Student: Which surface of the target does this nanobody cover?

Tutor: The target is a CUB domain-containing protein from Perissodactyla, and the binder covers a surface made mostly of strands, with neighbouring loops and a little helix. Every structure and outcome here is computed, not measured.

Student: Here is the target: MRLSSTFTWALLFSTGYSGCGGLLTDLSGRISNYIGPKTVCVWTIQMTPGLDVAMAIPGLNLTCHKEYVEIQDGPPGSASYGKICEGLGLTFRSSSNILTVKYTRKPDHPASSFDVYYYGEPEGSRGQGYC

And the starting binder: EVQLLESGGGEVQPGGSLRLSCAASGSISSAYLLSWYRQAPGKQREWVSTILRHGITLYAESVKGRFTISRDNAKNTLYLQMSSLRAEDTAVYYCARRDKLGRITPGQLDYWGQGTLVTVKP

A model of the two together, with the target as the first chain:
């Protein structure tokens, strides 16, 4: 009946998504930055209503001023923290069931590798299971 | 306030193994993520591994297959089992903890340990 959590998570994260943008609707997954000629990639993570999107970037080490990530709280074009190029243990939780990740680089700079891990969390867990 | 204390560092030959421990002064069951980072001489601190509250384990590509992160909630301890060690693994290793997620502003790690030195002899 129950799947091993180790087996289930390993399968999901090992197959990560590496296209330049798109709509992602799995309950959890991994986005690997696109390595190719496109300079702007927009991934929108959409959960069923009742779930928020939680996100983690354990390490981000981009070349500042040449490339950056924006985390937008909602569909593409929603409010963001701004341009992020580095950080350790970056985490984010959307206010709705939608979260957008946008990567931009200058054409003369090769894309850097990084991973974004995401998963759904029930919106009712805000402030109860987290301090 | 949570305090984190690393132990288990030391000198080891190439190909050897070490287990690092990170003891927390309070419960780790409520932590959103627990992580290991490392800093080699002359380099920026880099991510090694993370375990999320749901048991999901994440690894930097440079350590995948050689390092295993785990936790023991009853002992309030985070572990890093390191095997097949190489000279480039020489660094001070830090454990870190995040208890909250940010909504609009990306979160940062809330607590860091003081570090434990791992030296892999050439």
């Amino acid at each position: 009946m129950r799947l091993s959590s180790t087996f289930t998570w390993a399968l999901l994260f090992s197959t990560g998504y590496s296209g330049c943008g798109g709509l992602l609707t799995d309950l959890s997954g991994r986005i690997s930055n696109y390595i190719g000629p496109k300079t702007v990639c927009v991934w929108t993570i959409q959960m069923t209503p009742g779930l928020d999107v939680a996100m983690a970037i354990p390490g981000l080490n981009l070349t500042c001023h040449k490339e950056y990530v924006e985390i937008q709280d909602g569909p593409p074009g929603s409010a963001s923290y701004g341009k992020i190029c580095e950080g350790l243990g970056l985490t984010f939780r959307s206010s709705s069931n939608i979260l957008t990740v946008k990567y931009t680089r200058k054409p003369d700079h090769p894309a850097s590798s990084f991973d974004v891990y995401y998963y759904g969390e029930p919106e009712g867990s805000r402030g109860q299971g987290y301090c | 306030e949570v305090q984190l204390l690393e132990s288990g560092g030391g000198e080891v030959q190439p190909g050897g193994s070490l287990r690092l421990s990170c003891a927390a002064s309070g419960s780790i069951s409520s932590a959103y993520l627990l992580s290991w980072y490392r800093q080699a001489p002359g380099k920026q601190r880099e991510w090694v591994s993370t375990i999320l509250r749901h048991g999901i384990t994440l690894y930097a590509e440079s350590v995948k297959g050689r390092f295993t992160i785990s936790r023991d909630n009853a002992k309030n301890t985070l572990y890093l089992q390191m095997s097949s060690l190489r000279a480039e693994d020489t660094a001070v290793y830090y454990c870190a903890r995040r208890d909250k997620l940010g909504r609009i502003t990306p979160g940062q790690l809330d607590y860091w340990g003081q570090g434990t030195l791992v030296t892999v002899k050439p």

Numbering runs sequentially along each chain, without an antibody scheme. The first trial is I104G in CDR3, where the isoleucine only grazes target D73, Y81 and F92. Can it be regarded as beneficial for engagement?

Tutor: Yes, it is predicted to be beneficial, and becomes the incumbent, the best design so far. The glycine backbone hydrogen-bonds to target Y81 and the R93 backbone, while binder R103 gains a salt bridge to target D52. Removing bulk probably lets the loop settle closer.

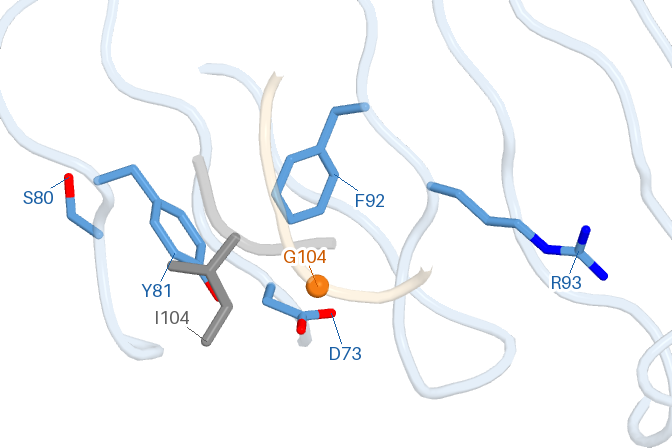
I104G near target Y81, F92 and R93, with the old side chain gray, the new residue orange and the target blue. Each close-up shows one of several predicted models, with close polar atoms joined by dashes; the discussion ignores those that don't recur across predictions.

Student: Binder Q108 rests against target L90. Would Q108V be a gain or a loss for binding?

Tutor: Neither one, as modelled, so the incumbent stays. Valine only skims the target from L88 to T91, suggesting that glutamine's packing contributes little.

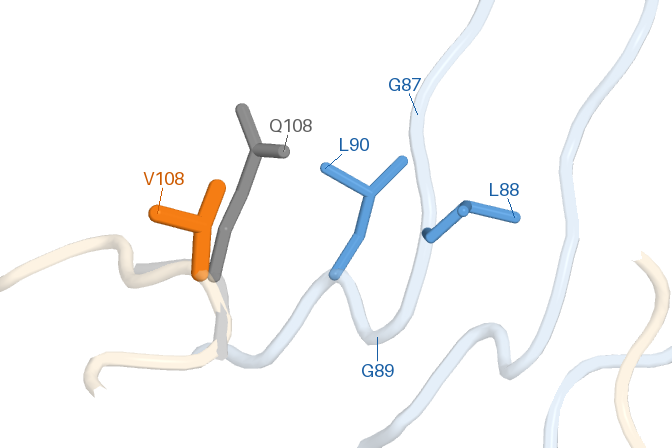
Q108V beside target G87, L88, G89 and L90.

Student: In CDR1, L33 hardly reaches target T91. Is L33R harmful or helpful?

Tutor: Very harmful, by prediction, so leucine stays. The variant's placement on the target is too uncertain to read contacts from. Possibly a long, charged side chain cannot be accommodated here.

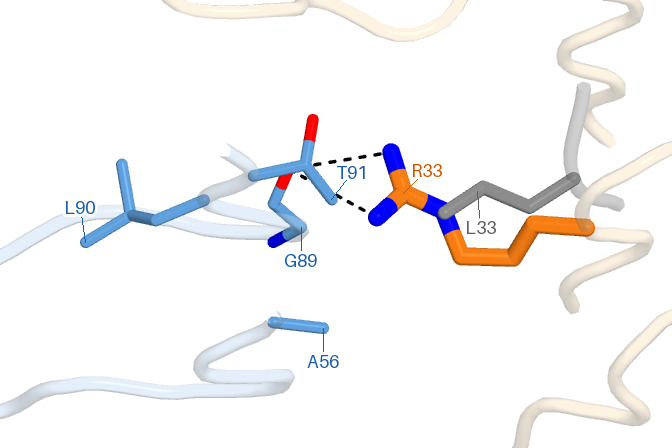
L33R with target A56, G89, L90 and T91.

Student: In CDR3, L109 lies against target G89. Should L109V be avoided?

Tutor: Not necessarily; it's predicted to be neutral, and the incumbent stands. The shorter valine just brushes target L88 and G89, while binder L33 gains packing against target T91. Leucine's extra reach seems dispensable.

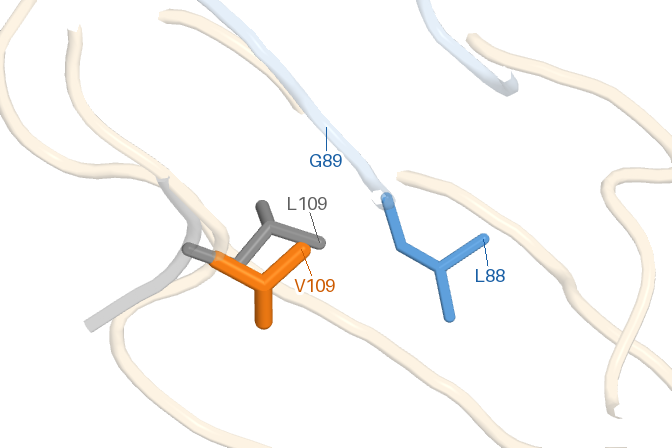
L109V beside target L88 and G89.

Student: Binder R103 forms a salt bridge with target D52 and bonds to the S95 backbone, but also lies against the target's positive R93 and R126. Is it correct to say that R103Y outperforms the incumbent?

Tutor: Incorrect; predicted performance is on par, and arginine stays. Tyrosine packs against target R93 and hydrogen-bonds to it. That contact and the relief of repulsion may offset the lost salt bridge.

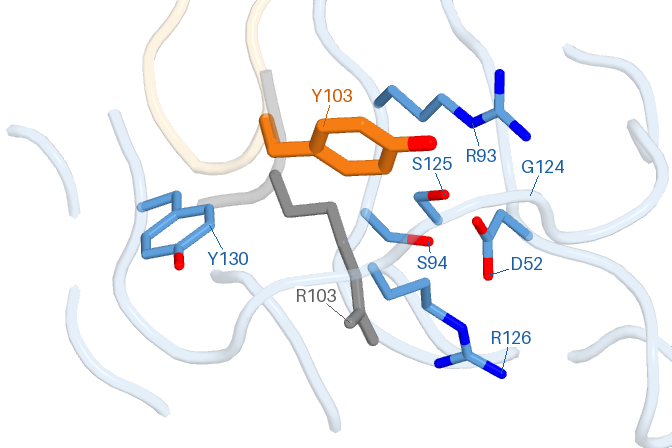
R103Y among target D52, R93 and R126.

Student: Back at binder Q108, which leans on target L90, can Q108I be regarded as beneficial?

Tutor: No, it is computed to be inconsequential and isn't kept. Isoleucine makes only glancing contact with target G89, L90 and T91. Like valine, it apparently finds no hydrophobic pocket to fill.

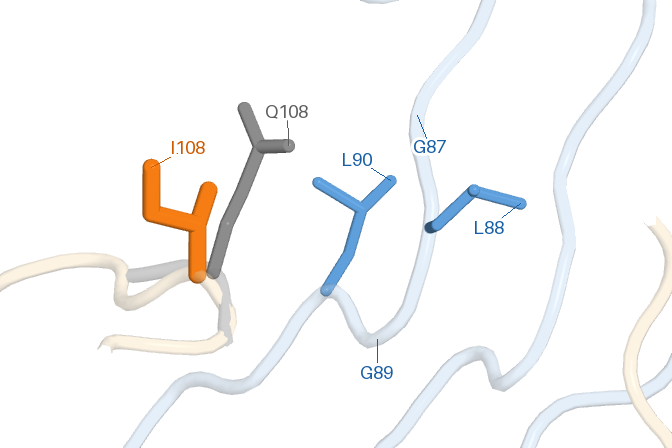
Q108I alongside target L88, G89 and L90.

Student: In CDR3, P106 sits against target Y81 and F92. Would P106F be a gain or a loss?

Tutor: A predicted gain, and it joins I104G in the incumbent. Phenylalanine keeps those partners and adds target I71, I84 and L90, so its ring probably fills this hydrophobic patch more fully. In CDR1, S29 also gains a backbone hydrogen bond with target Y130, as do binder S30 and A31 with target G129.

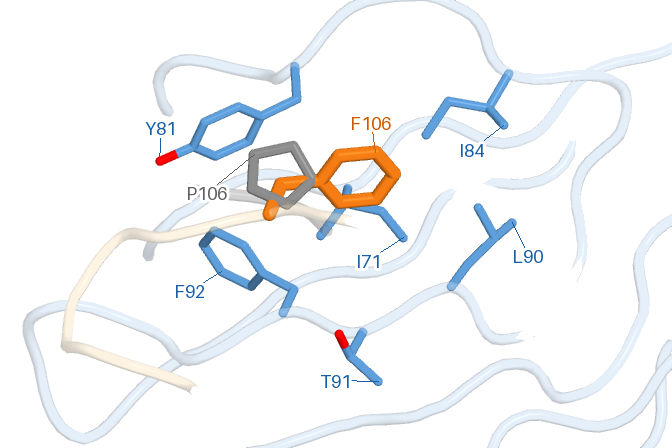
P106F among target I71, Y81, I84, L90 and F92.

Student: Binder R103 now makes salt bridges to target D52 and E123, and still bonds to the S95 backbone. Is R103G harmful or helpful?

Tutor: Harmful, going by the prediction, so it is dropped. Glycine scarcely meets target R93, S94 and R126, and those CDR1 backbone bonds disappear. Since tyrosine is tolerated in the earlier trial, the position may need a sizeable hydrogen-bonding side chain more than a charge.

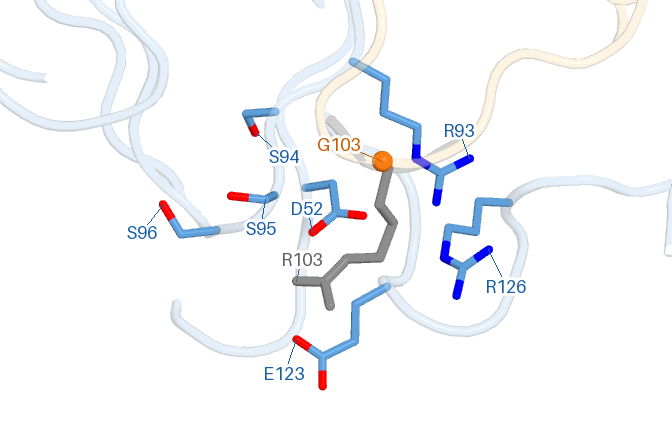
R103G near target D52, S95, E123 and R126.

Student: In CDR3, D99 has only faint contact with target G127 and Q128. Should D99S be avoided?

Tutor: Not necessarily; modelled binding is about the same, so the incumbent remains. Serine is similarly peripheral. Binder S29 and A31 lose their backbone bonds to the target, which suggests those aren't essential.

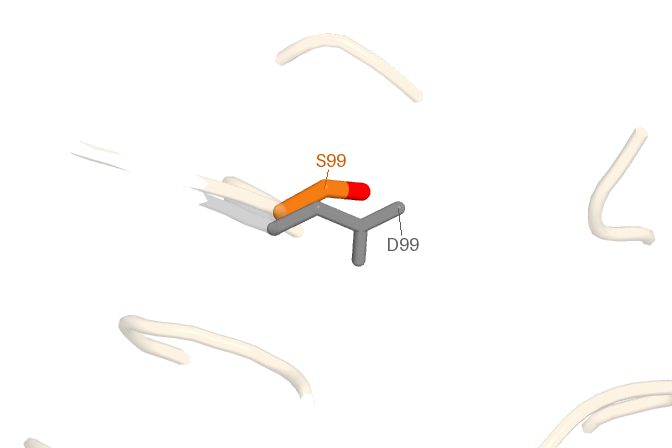
D99S, with no target residue close enough to be drawn.

Student: Binder G104 bonds through its backbone to target Y81 and R93. Is it correct that G104A outperforms the incumbent?

Tutor: Incorrect; they are predicted to be level, and glycine stays. Alanine preserves the same bonds, so there appears to be room for a methyl group.

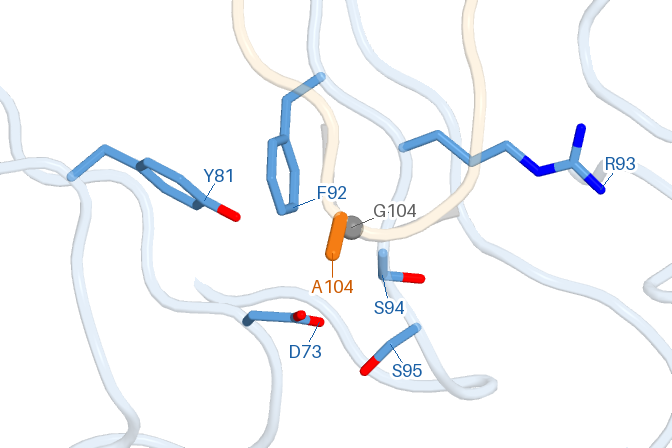
G104A near target D73, Y81, F92 and R93.

Student: Next door, binder T105 pairs backbone to backbone with target R93. Can T105S be regarded as beneficial?

Tutor: No, its expected effect is inconsequential, and threonine stays. Serine makes the same main-chain bond, which presumably has no need of threonine's methyl group.

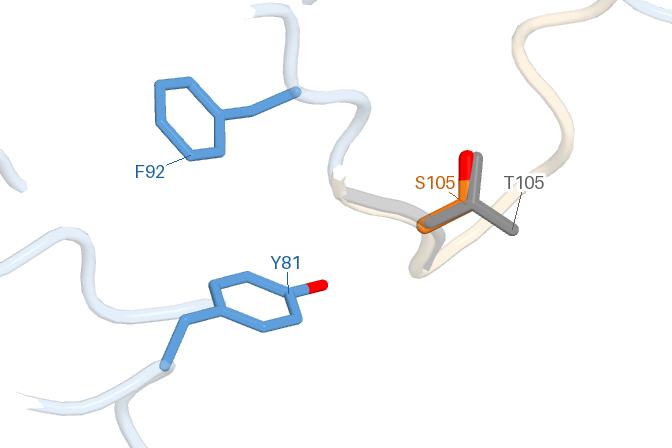
T105S beside target Y81 and F92.

Student: Binder L109 still contacts target G89. Would L109H be a gain or a loss?

Tutor: Neither one in the prediction, so leucine remains. Histidine keeps that contact and adds a backbone hydrogen bond with target L88, while binder S29 and A31 lose theirs. With valine also tolerated, this position looks permissive.

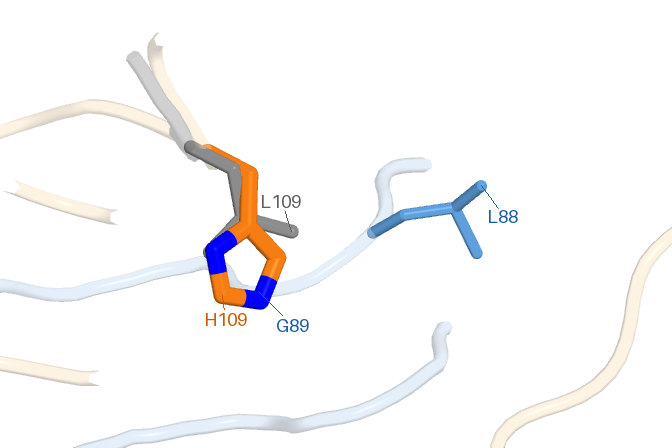
L109H next to target L88 and G89.

Student: What about G104L, at the binder glycine whose backbone holds target Y81 and R93? Harmful or helpful?

Tutor: Harmful, by a large predicted margin, and glycine is retained. Leucine loses those bonds and merely grazes target Y81 and F92. Binder S29, S30 and R53 also lose hydrogen bonds to the target's Q128 to Y130 stretch. As with isoleucine, bulk probably prevents the close approach that glycine and alanine allow.

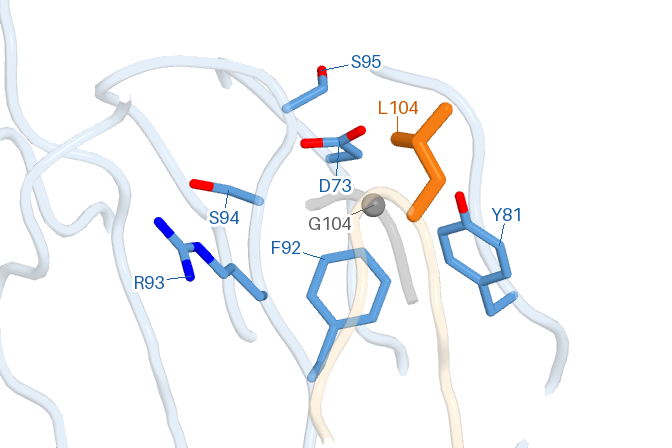
G104L among target D73, Y81, F92 and R93.

Student: In CDR2, L52 presses against target Y119. Should L52F be avoided?

Tutor: Not necessarily; it's computed as neutral, and the incumbent holds. Phenylalanine meets the same tyrosine and finds no new partner, while some bonds elsewhere go, including binder Y32's to target E121. Either hydrophobic side chain seems adequate.

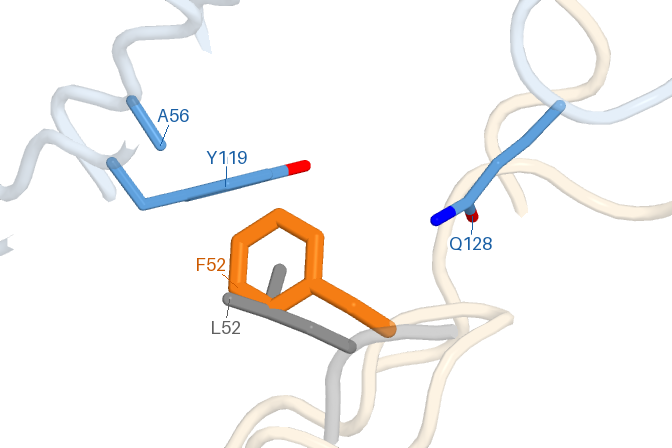
L52F near target A56, Y119 and Q128.

Student: In CDR3, R98 hydrogen-bonds to target T91. Is it correct to say that R98H outperforms the incumbent?

Tutor: Incorrect; it is predicted to underperform, so arginine stays. Histidine hardly contacts target T91, probably being too short to keep the bond. The backbone bonds from binder S29, S30 and A31 also go, and a new bond from binder H54 to target E121 apparently doesn't compensate.

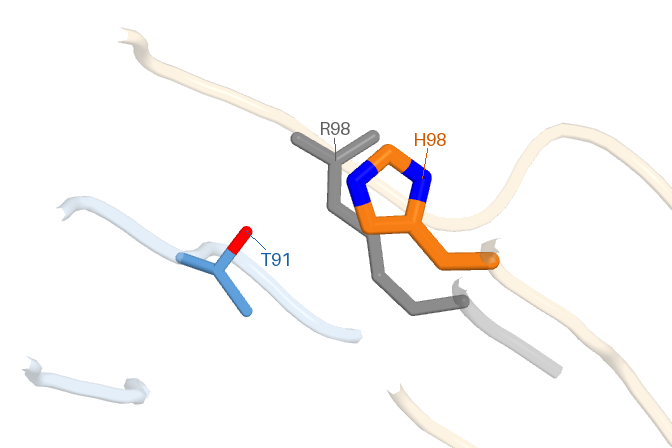
R98H beside target T91.

Student: In CDR2, L58 nestles against target F13 and Y117. Can L58I be regarded as beneficial?

Tutor: Yes, it is predicted to be beneficial, and enters the incumbent. Isoleucine touches the same aromatic residues, so its own contacts don't explain the gain. Binder R53 gains packing against target Y119 and E121 while losing it at G129, which may contribute.

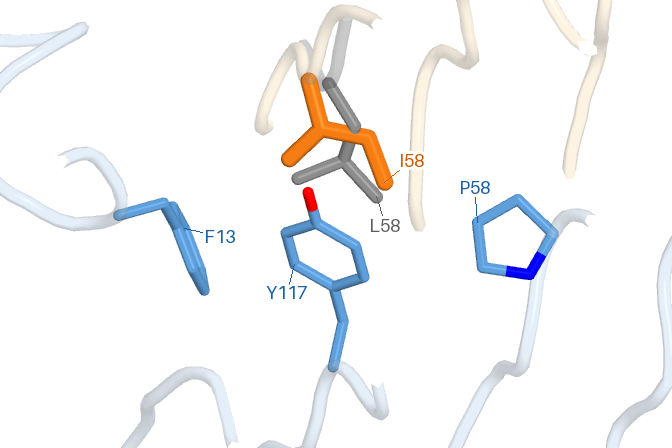
L58I near target F13, P58 and Y117.

Student: Which design is best overall?

Tutor: The one carrying I104G, P106F and L58I, predicted to bind far better than the start: EVQLLESGGGEVQPGGSLRLSCAASGSISSAYLLSWYRQAPGKQREWVSTILRHGITIYAESVKGRFTISRDNAKNTLYLQMSSLRAEDTAVYYCARRDKLGRGTFGQLDYWGQGTLVTVKP

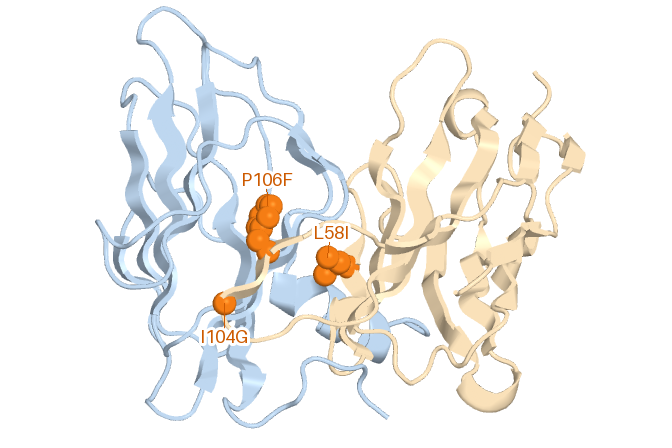
The whole final complex, with the target pale blue, the binder pale orange and the substitutions I104G, P106F and L58I as orange spheres.

Student: So what does this target want from a binder?

Tutor: The predictions favor a CDR3 whose backbone lies close along the target's T91 to R93 strand. That means glycine or alanine at binder 104, with phenylalanine at 106 for the hydrophobic patch around target Y81 and F92. They also favor arginine at binder 98 to reach target T91, a substantial hydrogen-bonding side chain at binder 103, and isoleucine at binder 58 against target F13 and Y117.

Binder Y32 on target Y119, and framework Y37, R45 and W112 around target L88, also form the modelled interface, though no trial varies them. Binder positions 52, 99, 105, 108 and 109 tolerate the substitutions tried. The predictions argue against bulky aliphatic residues at binder 104, arginine at 33, glycine at 103 and histidine at 98.